# Reading a minibinder's interface with a DUF4440 protein

The binder covers a surface of a DUF4440 domain-containing protein from Alphaproteobacteria that spans a helical stretch, the loop after it and several neighboring strands. The binder is a 94-residue miniprotein with two helices and a histidine-rich tail. Every structure and every shift in binding described here comes from computation, not from experiment.

Target sequence: MTTTTPAFAEAVPLEADALHRLLQAWFRAEGTDDPAAIRARFDDGFTMVTPAGKVLTYEQFSGGLPTMRGSRPTLIMQISDVVVRYLDASTALVTYCERQIQDSGTTDRISTALLIARADRPTPMWRHLQETWITP

Starting binder: MSIKLLERRLRKLERRRDELKRRARRADGEEAAELERRIDIIEAQIEIIKEILQEEKEMEKEERRIAREEPRGEGGEHHHHHHHHHRHRRHSHP

Predicted structure:
Amino acid sequence: MTTTTPAFAEAVPLEADALHRLLQAWFRAEGTDDPAAIRARFDDGFTMVTPAGKVLTYEQFSGGLPTMRGSRPTLIMQISDVVVRYLDASTALVTYCERQIQDSGTTDRISTALLIARADRPTPMWRHLQETWITP
Amino acid sequence: MSIKLLERRLRKLERRRDELKRRARRADGEEAAELERRIDIIEAQIEIIKEILQEEKEMEKEERRIAREEPRGEGGEHHHHHHHHHRHRRHSHP
């Protein structure tokens, strides 16, 4: 029995939003001060390219979570325009827009993410993320 | 508010990095290699915070510039800020 592609496809947009609910609360210092729930969303091989072009390993990204807690206390993160660009039974390439609203200003980025399905995990796992600024 | 918080956290990370560098100079073998790995992680965190600080400071400067250039006859009763869109250098940080 193989994992169904329709179930995975439906879970991907939900996961994109769910992660950003966790990140928003973290940046606002709301809820638990334990990063475990955020860390659990990522595959151990996760890598990220920031809008500035820096490549982060999973250790660098994950190890920075305590430092970032509360750093954006008015942050609102809005995810929109989620499009699955490639999909098979275990892999999804997705793009989405992310708006960040703060008292200091509003910024936008478009993101490309690689998510993987794992039988031993309840949600799609973040494997790679690249973010690009959207300029006005 | 967030600028002052991040500046305090940056200073703490810089002190920790400097401490690890001192330990690494006195260490050997596997210990030295592990300390260098930890230093690399902290230096990446330092650079990320510096980028965020630069973005926040640029947004603050742009808001002040826009406020100085508002038209004469400012008798309105509203409290709104003018700002340009942030042009780049955003990070999605944990």

At the outset, binder helix 1 lies near target T67 to P73, while helix 2 runs past target K54 to M68 and on toward Q102 to G105. All changes are to the binder, and each design is made from and compared with the best design so far.

## Design 1

What does R65Q, in helix 2, do?

Prediction: Binding is essentially unchanged. R65 has no lasting contact with the target, and the variant cannot be placed reliably. The starting design stays.

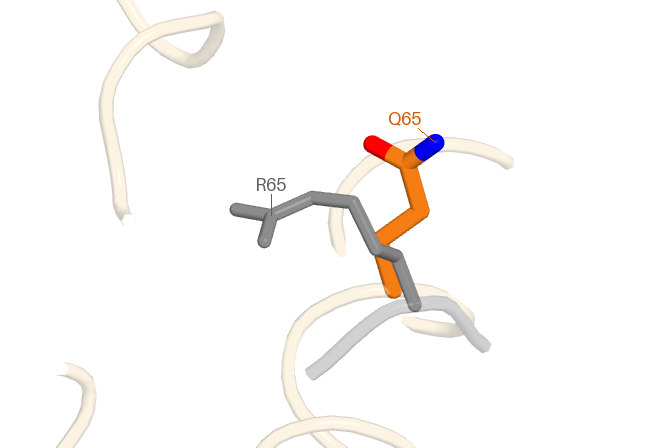
R65Q, with no target residue close enough to draw; close-ups show old side chains in gray, new ones in orange and target residues in blue. The close-ups each come from a single predicted structure, whose polar contacts are dashed; the discussion ignores those that don't recur across predictions.

## Design 2

How does E55D+E63F+S92P fare?

Prediction: The modelled interface deteriorates, and the changes are dropped. In helix 2, E55 grazes target R72 and W133, and E63 grazes target D103 and S104. Tail residue S92 is marginally near target Q100 and R109. The variant's placement is uncertain, and no single change can be blamed.

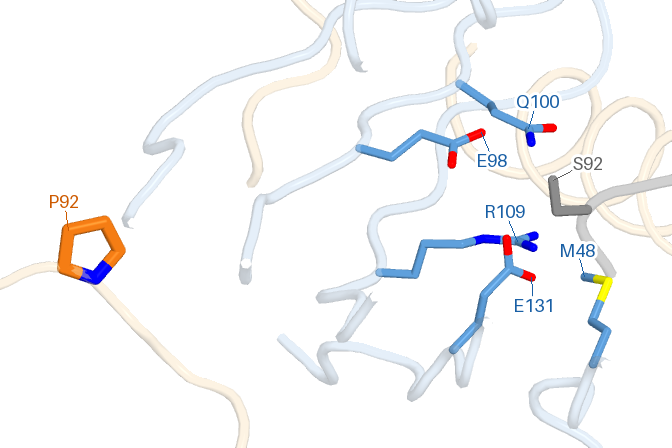
S92P laid onto the earlier pose, with target Q100, R109 and E131.

## Design 3

What follows from S92T alone?

Prediction: Modelled binding holds level, so S92 stays. T92 loses serine's faint contacts. The binder shifts, bringing E51 to target T50 and A52, and I52 to target R72, without net benefit.

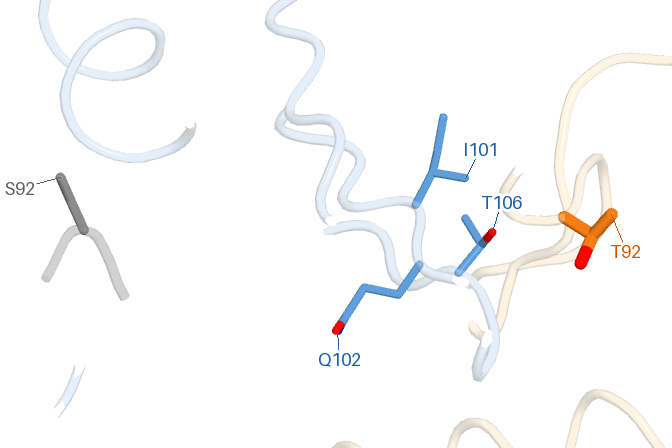
S92T with target I101, Q102 and T106, the old binder laid onto the new pose.

## Design 4

What is the effect of H88L+H91L+P94Q in the tail?

Prediction: The modelled interface is about as good as before, and the changes are not kept. H88 leaves target W133, P94 leaves target F61, and position 91 loses its slight contacts. Binder E47 meets target K54 as the pose shifts. These tail contacts appear dispensable.

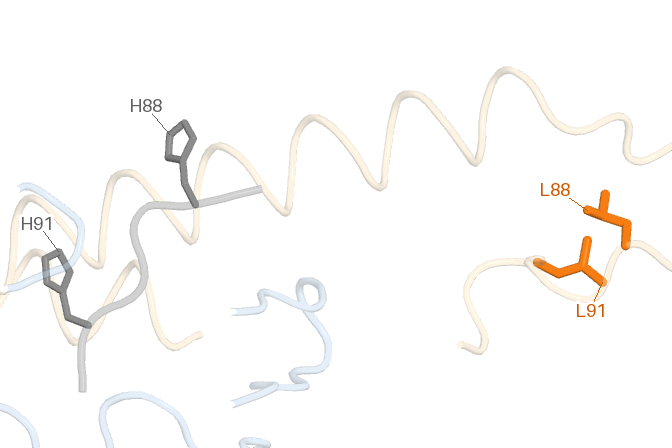
H88L and H91L, the old binder laid onto the new pose, with no target residue close enough to draw.

## Design 5

How does E63R+R64D+H91F compare?

Prediction: The modelled interface improves, making this the best design so far. Where E63 only brushed the target, R63 hydrogen-bonds to the backbone of target D103. A long, positive side chain plausibly suits this acidic loop better than glutamate. D64 and F91 make no stable contacts, while binder I52 settles against target R72. The gain belongs to the three changes together.

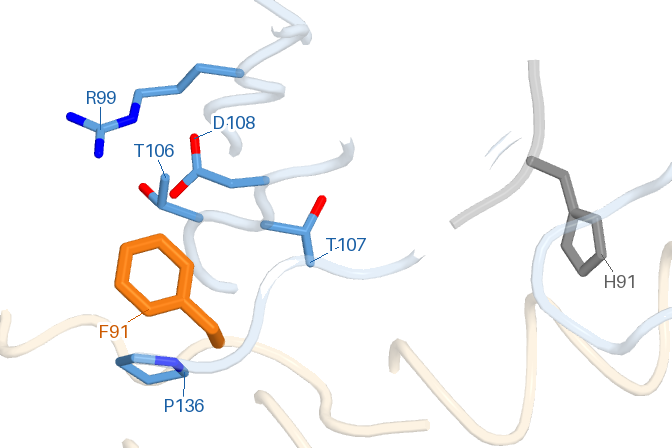
H91F with target T106, T107 and P136, the old binder laid onto the new pose.

## Design 6

What happens with E56S+F91L?

Prediction: The pair is predicted to impair binding and is discarded. In helix 2, E56 hydrogen-bonds to target Q102 and S104, whereas F91 has no consistent partner. Serine may be too short to reach, though the variant has no reliable pose to confirm this.

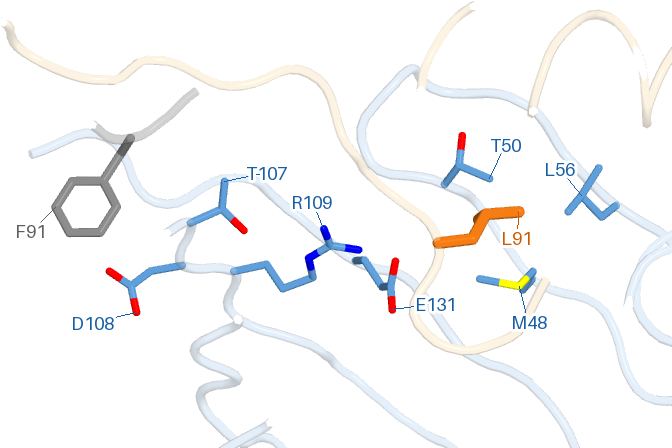
F91L laid onto the earlier pose, with target T107, R109 and E131.

## Design 7

What comes of L6R+I52D+E55D?

Prediction: Modelled binding weakens, so all three are set aside. L6 in helix 1 rests on target S71; in helix 2, I52 lies against target M68 and R72, and E55 against target W133. Charging two hydrophobic contact residues could be costly, but the new arrangement is unresolved.

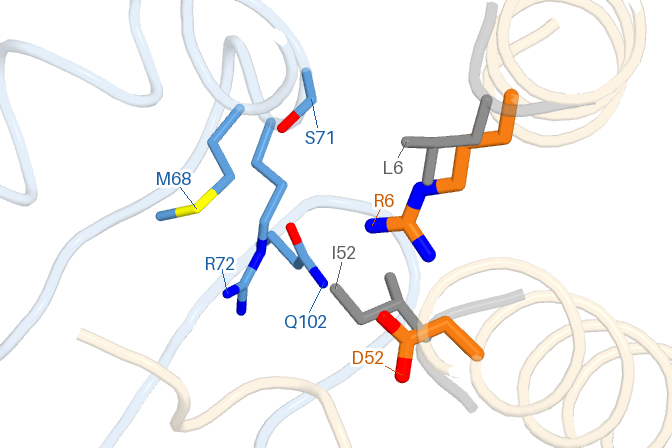
L6R and I52D with target M68, S71, R72 and Q102.

## Design 8

Does E55M+R90F alter binding?

Prediction: No appreciable difference emerges, and neither is retained. M55 keeps target W133 and adds T107, while position 90 remains free. The shifted binder gains contacts with target S71 and G63, but binder I49 leaves target T67, and I52 leaves target M68 and R72. Gains and losses may cancel.

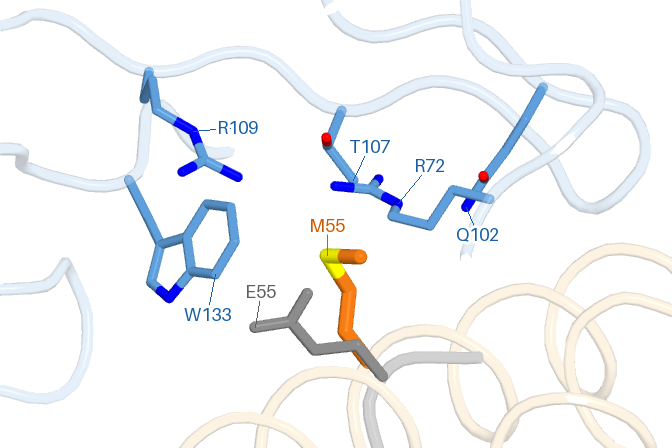
E55M with target T107, R109 and W133.

## Design 9

What does E14R+H86R do?

Prediction: The modelled interface neither improves nor deteriorates, and the pair is left behind. Position 14, in helix 1, and position 86, in the tail, have no lasting target contact before or after. New polar contacts elsewhere, including a salt bridge from binder E55 to target R109, bring no clear advantage.

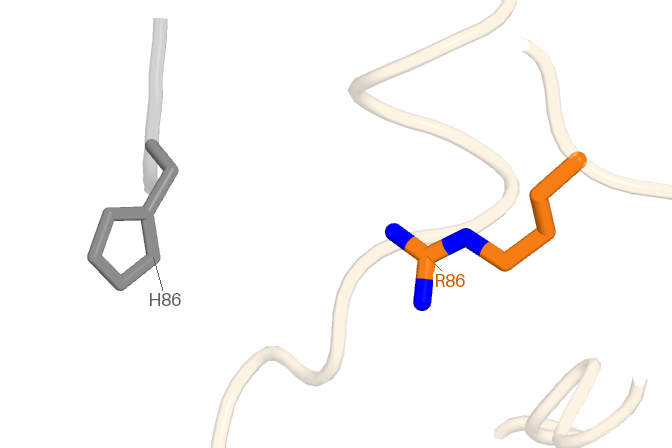
H86R, the old binder laid onto the new pose, with no target residue close enough to draw.

## Design 10

How does R9E+E51N fare?

Prediction: The modelled interface deteriorates sharply, and the pair is rejected. R9 in helix 1 leans on target T67 and hydrogen-bonds to the backbone of target T67 and R69. Glutamate cannot donate such bonds to backbone carbonyls, a likely cost. However, E51, lightly touching target T50 and A52, changes too, and the variant's position is uncertain.

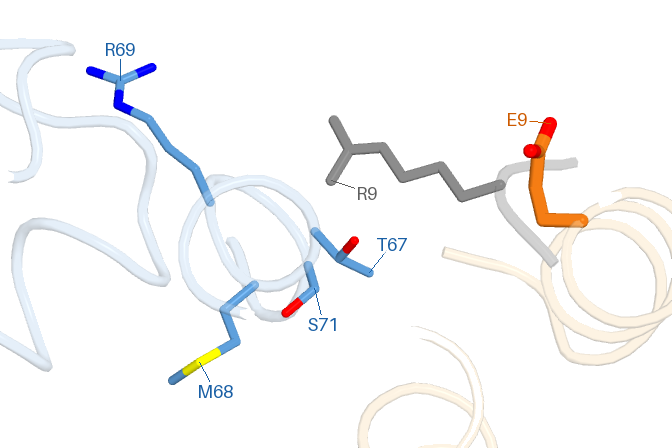
R9E with target T67, M68, R69 and S71.

## Design 11

What follows from L13F+E55M+E60K?

Prediction: These changes are predicted to impair binding severely and are dropped. L13 in helix 1 skims target T67, E55 lies on target W133, and E60 in helix 2 skims target S104. No dependable pose results. Since E55M is tolerated in design 8, suspicion falls on the bulkier F13, the reversed charge at 60, or the combination.

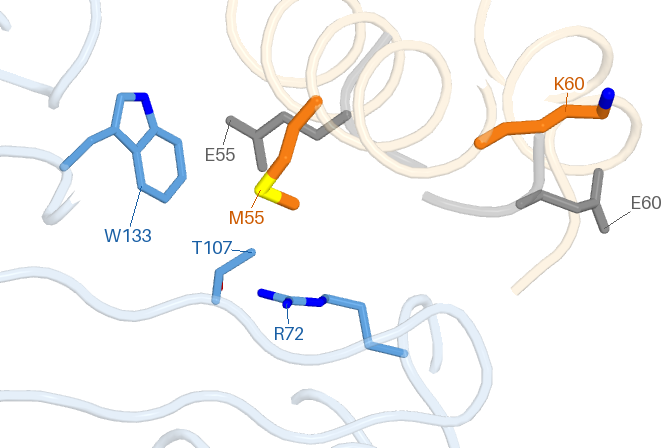
E55M and E60K with target R72, T107 and W133.

## Design 12

What is the effect of A44H, in helix 2?

Prediction: Modelled binding falls steeply, so alanine stays. A44 sits against Q60 on the target's helix. The variant cannot be placed with confidence, but a histidine ring probably needs more room than this close approach allows.

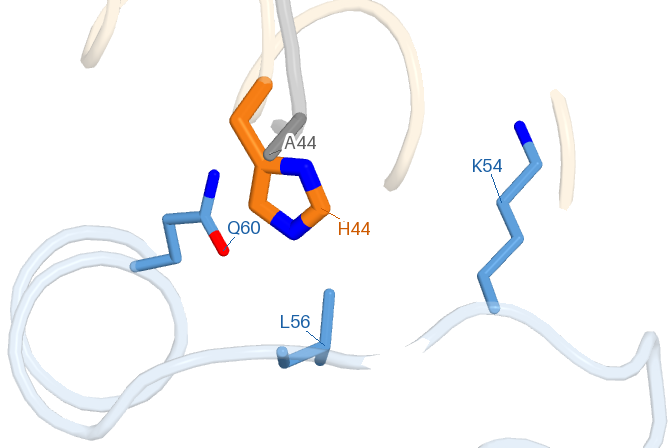
A44H with target K54, L56 and Q60.

## Design 13

How does E47Q+E60P+F91Y compare?

Prediction: The modelled interface deteriorates, and nothing is carried forward. E47 in helix 2 lies against target K54, so glutamine would remove a favorable charge. Proline at 60, near target S104, could disrupt helix 2, while F91 has no firm contact to lose. Without a reliable pose, these remain possibilities.

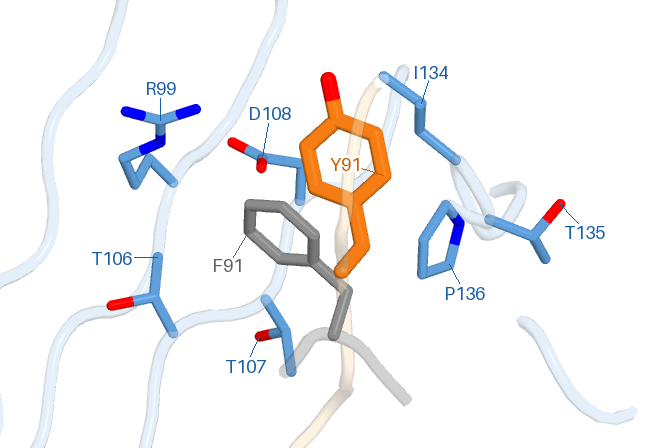
F91Y with target R99, T107 and P136.

## Design 14

What happens with R90H, in the tail?

Prediction: Binding stays much the same, and R90 remains. Neither side chain holds the target. A shift brings binder E51 against target K54, while binder I41 and I52 lose target E59 and R72, respectively.

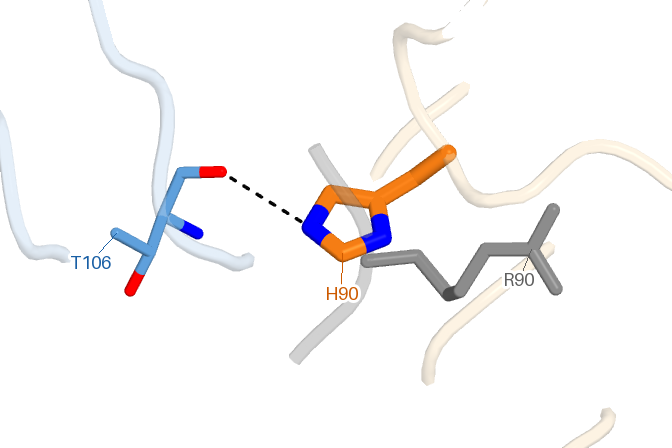
R90H with target T106.

## Design 15

What comes of E56L+E60S+S92H?

Prediction: The trio is predicted to impair binding and is not adopted. Leucine cannot make E56's hydrogen bonds to target Q102 and S104. E60 has only a glancing contact and S92 no stable one. The pose is uncertain, but as in design 6, a setback accompanies replacing E56.

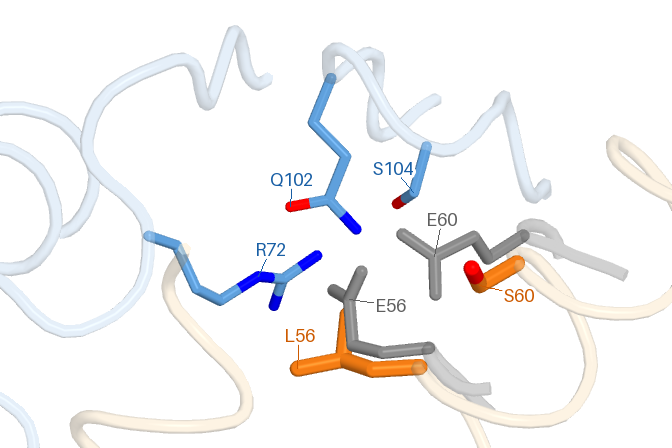
E56L and E60S with target R72, Q102 and S104.

## Design 16

What does L5I, in helix 1, do?

Prediction: The modelled interface improves greatly, and this becomes the best design so far. L5 only grazes target G70 and S71, whereas I5 nestles against target S71 and P73. Branching nearer the backbone seems to fit this loop better. As the pose shifts, binder M1 meets target P73, S2 hydrogen-bonds to the target S71 backbone, and R9 also touches that serine. This apparently outweighs binder I49 leaving target T67 and I52 leaving target M68 and R72.

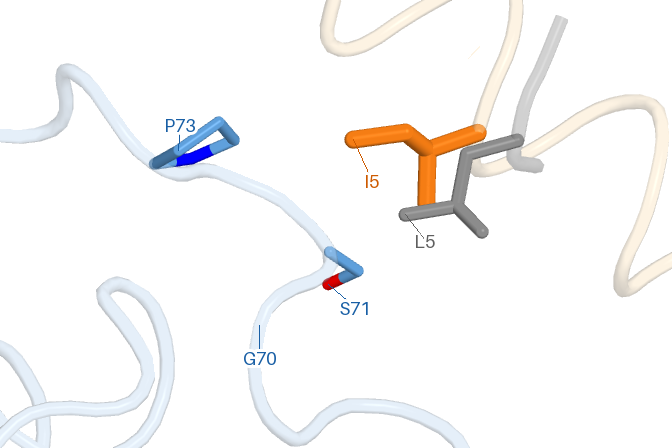
L5I with target G70, S71 and P73.

## Design 17

How does I48V+M59Q, in helix 2, fare?

Prediction: The pair is predicted to improve binding and joins the best design so far. The smaller V48 still rests on target L56. Q59 keeps methionine's contacts with target S104, G105 and T107 but loses T106, and the pose shifts. Glutamine may suit this polar patch, though the contacts do not explain the gain or show which change supplies it.

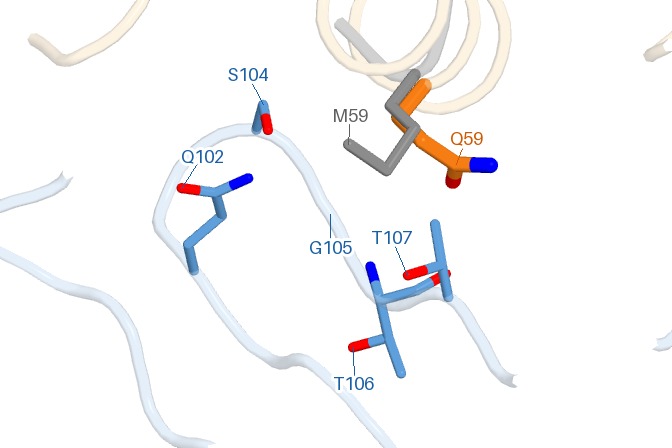
M59Q with target S104, G105, T106 and T107.

## Design 18

What follows from E51W, in helix 2?

Prediction: The modelled interface deteriorates badly, so E51 stays. Glutamate hydrogen-bonds to target T50 and touches A52; tryptophan instead presses against target M48, T50 and L56. Binder Q45 and V48 gain contacts, but R9 no longer lies against target T67 and S71, and D40 loses its hydrogen bond to target Q60. The large ring appears to push the binder out of a better fit.

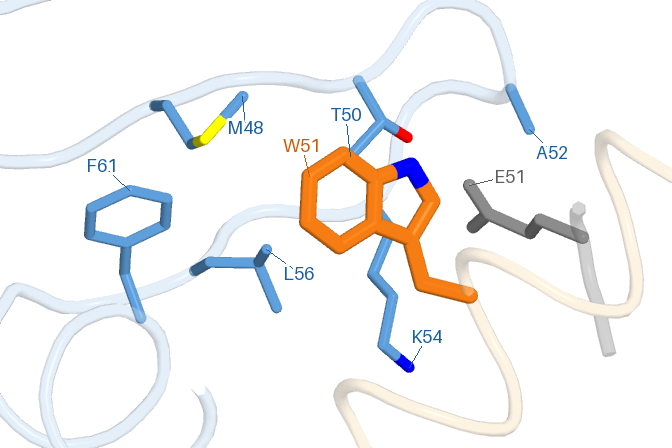
E51W with target M48, T50, A52 and L56.

## Design 19

What is the effect of D40S, in helix 2?

Prediction: Modelled binding hardly moves, and D40 is kept. Serine preserves the hydrogen bond to target Q60, suggesting that charge is unnecessary here. Binder Q45 loses its bond to target T67 without evident cost.

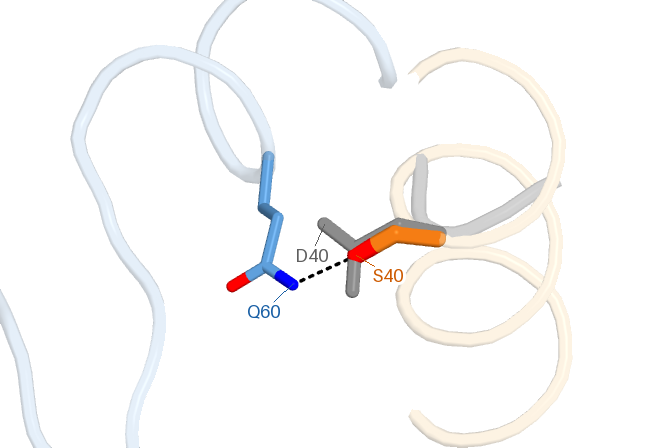
D40S with target Q60.

## What this target wants from a binder

Design 17 is the best overall, carrying L5I+I48V+M59Q+E63R+R64D+H91F. It is predicted to bind far better than the start, with a confidently modelled interface.

Final binder: MSIKILERRLRKLERRRDELKRRARRADGEEAAELERRIDIIEAQIEVIKEILQEEKEQEKERDRIAREEPRGEGGEHHHHHHHHHRHRRFSHP

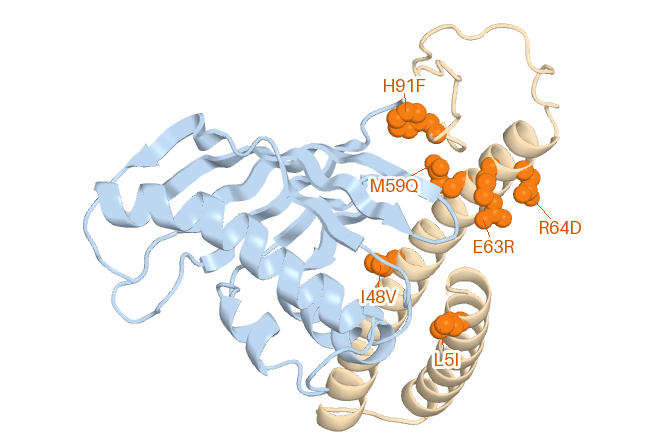
The final complex, with the target in pale blue, the binder in pale orange and side chains that differ from the start as orange spheres.

On helix 1, the predictions favor a close fit to the target's T67 to P73 stretch. Isoleucine at binder position 5 is the clearest single gain. L6 and L13 add hydrophobic contact, while S2 and R9 hydrogen-bond to the target backbone.

On helix 2, they favor a small residue at 44 against target Q60, with aliphatic I41, V48 and I49 meeting target E59, L56 and M68, respectively. Polar side chains complete the interface: aspartate or serine at 40 for target Q60, Q45 for target G63 and T67, E51 for target T50, and E56 for target R72 and Q102. Position 55 accepts glutamate or methionine against target W133. Q59 and R63 follow the target's D103 to T107 stretch, though both arrive alongside other changes.

The predictions argue most directly against histidine at 44 and tryptophan at 51, probably because of their bulk. On evidence from combined changes only, they also discourage replacing R9, E56 or E60, shortening E55, or charging L6 and I52. Changes confined to the tail make little predicted difference, and extra contacts alone do not ensure a better modelled interface.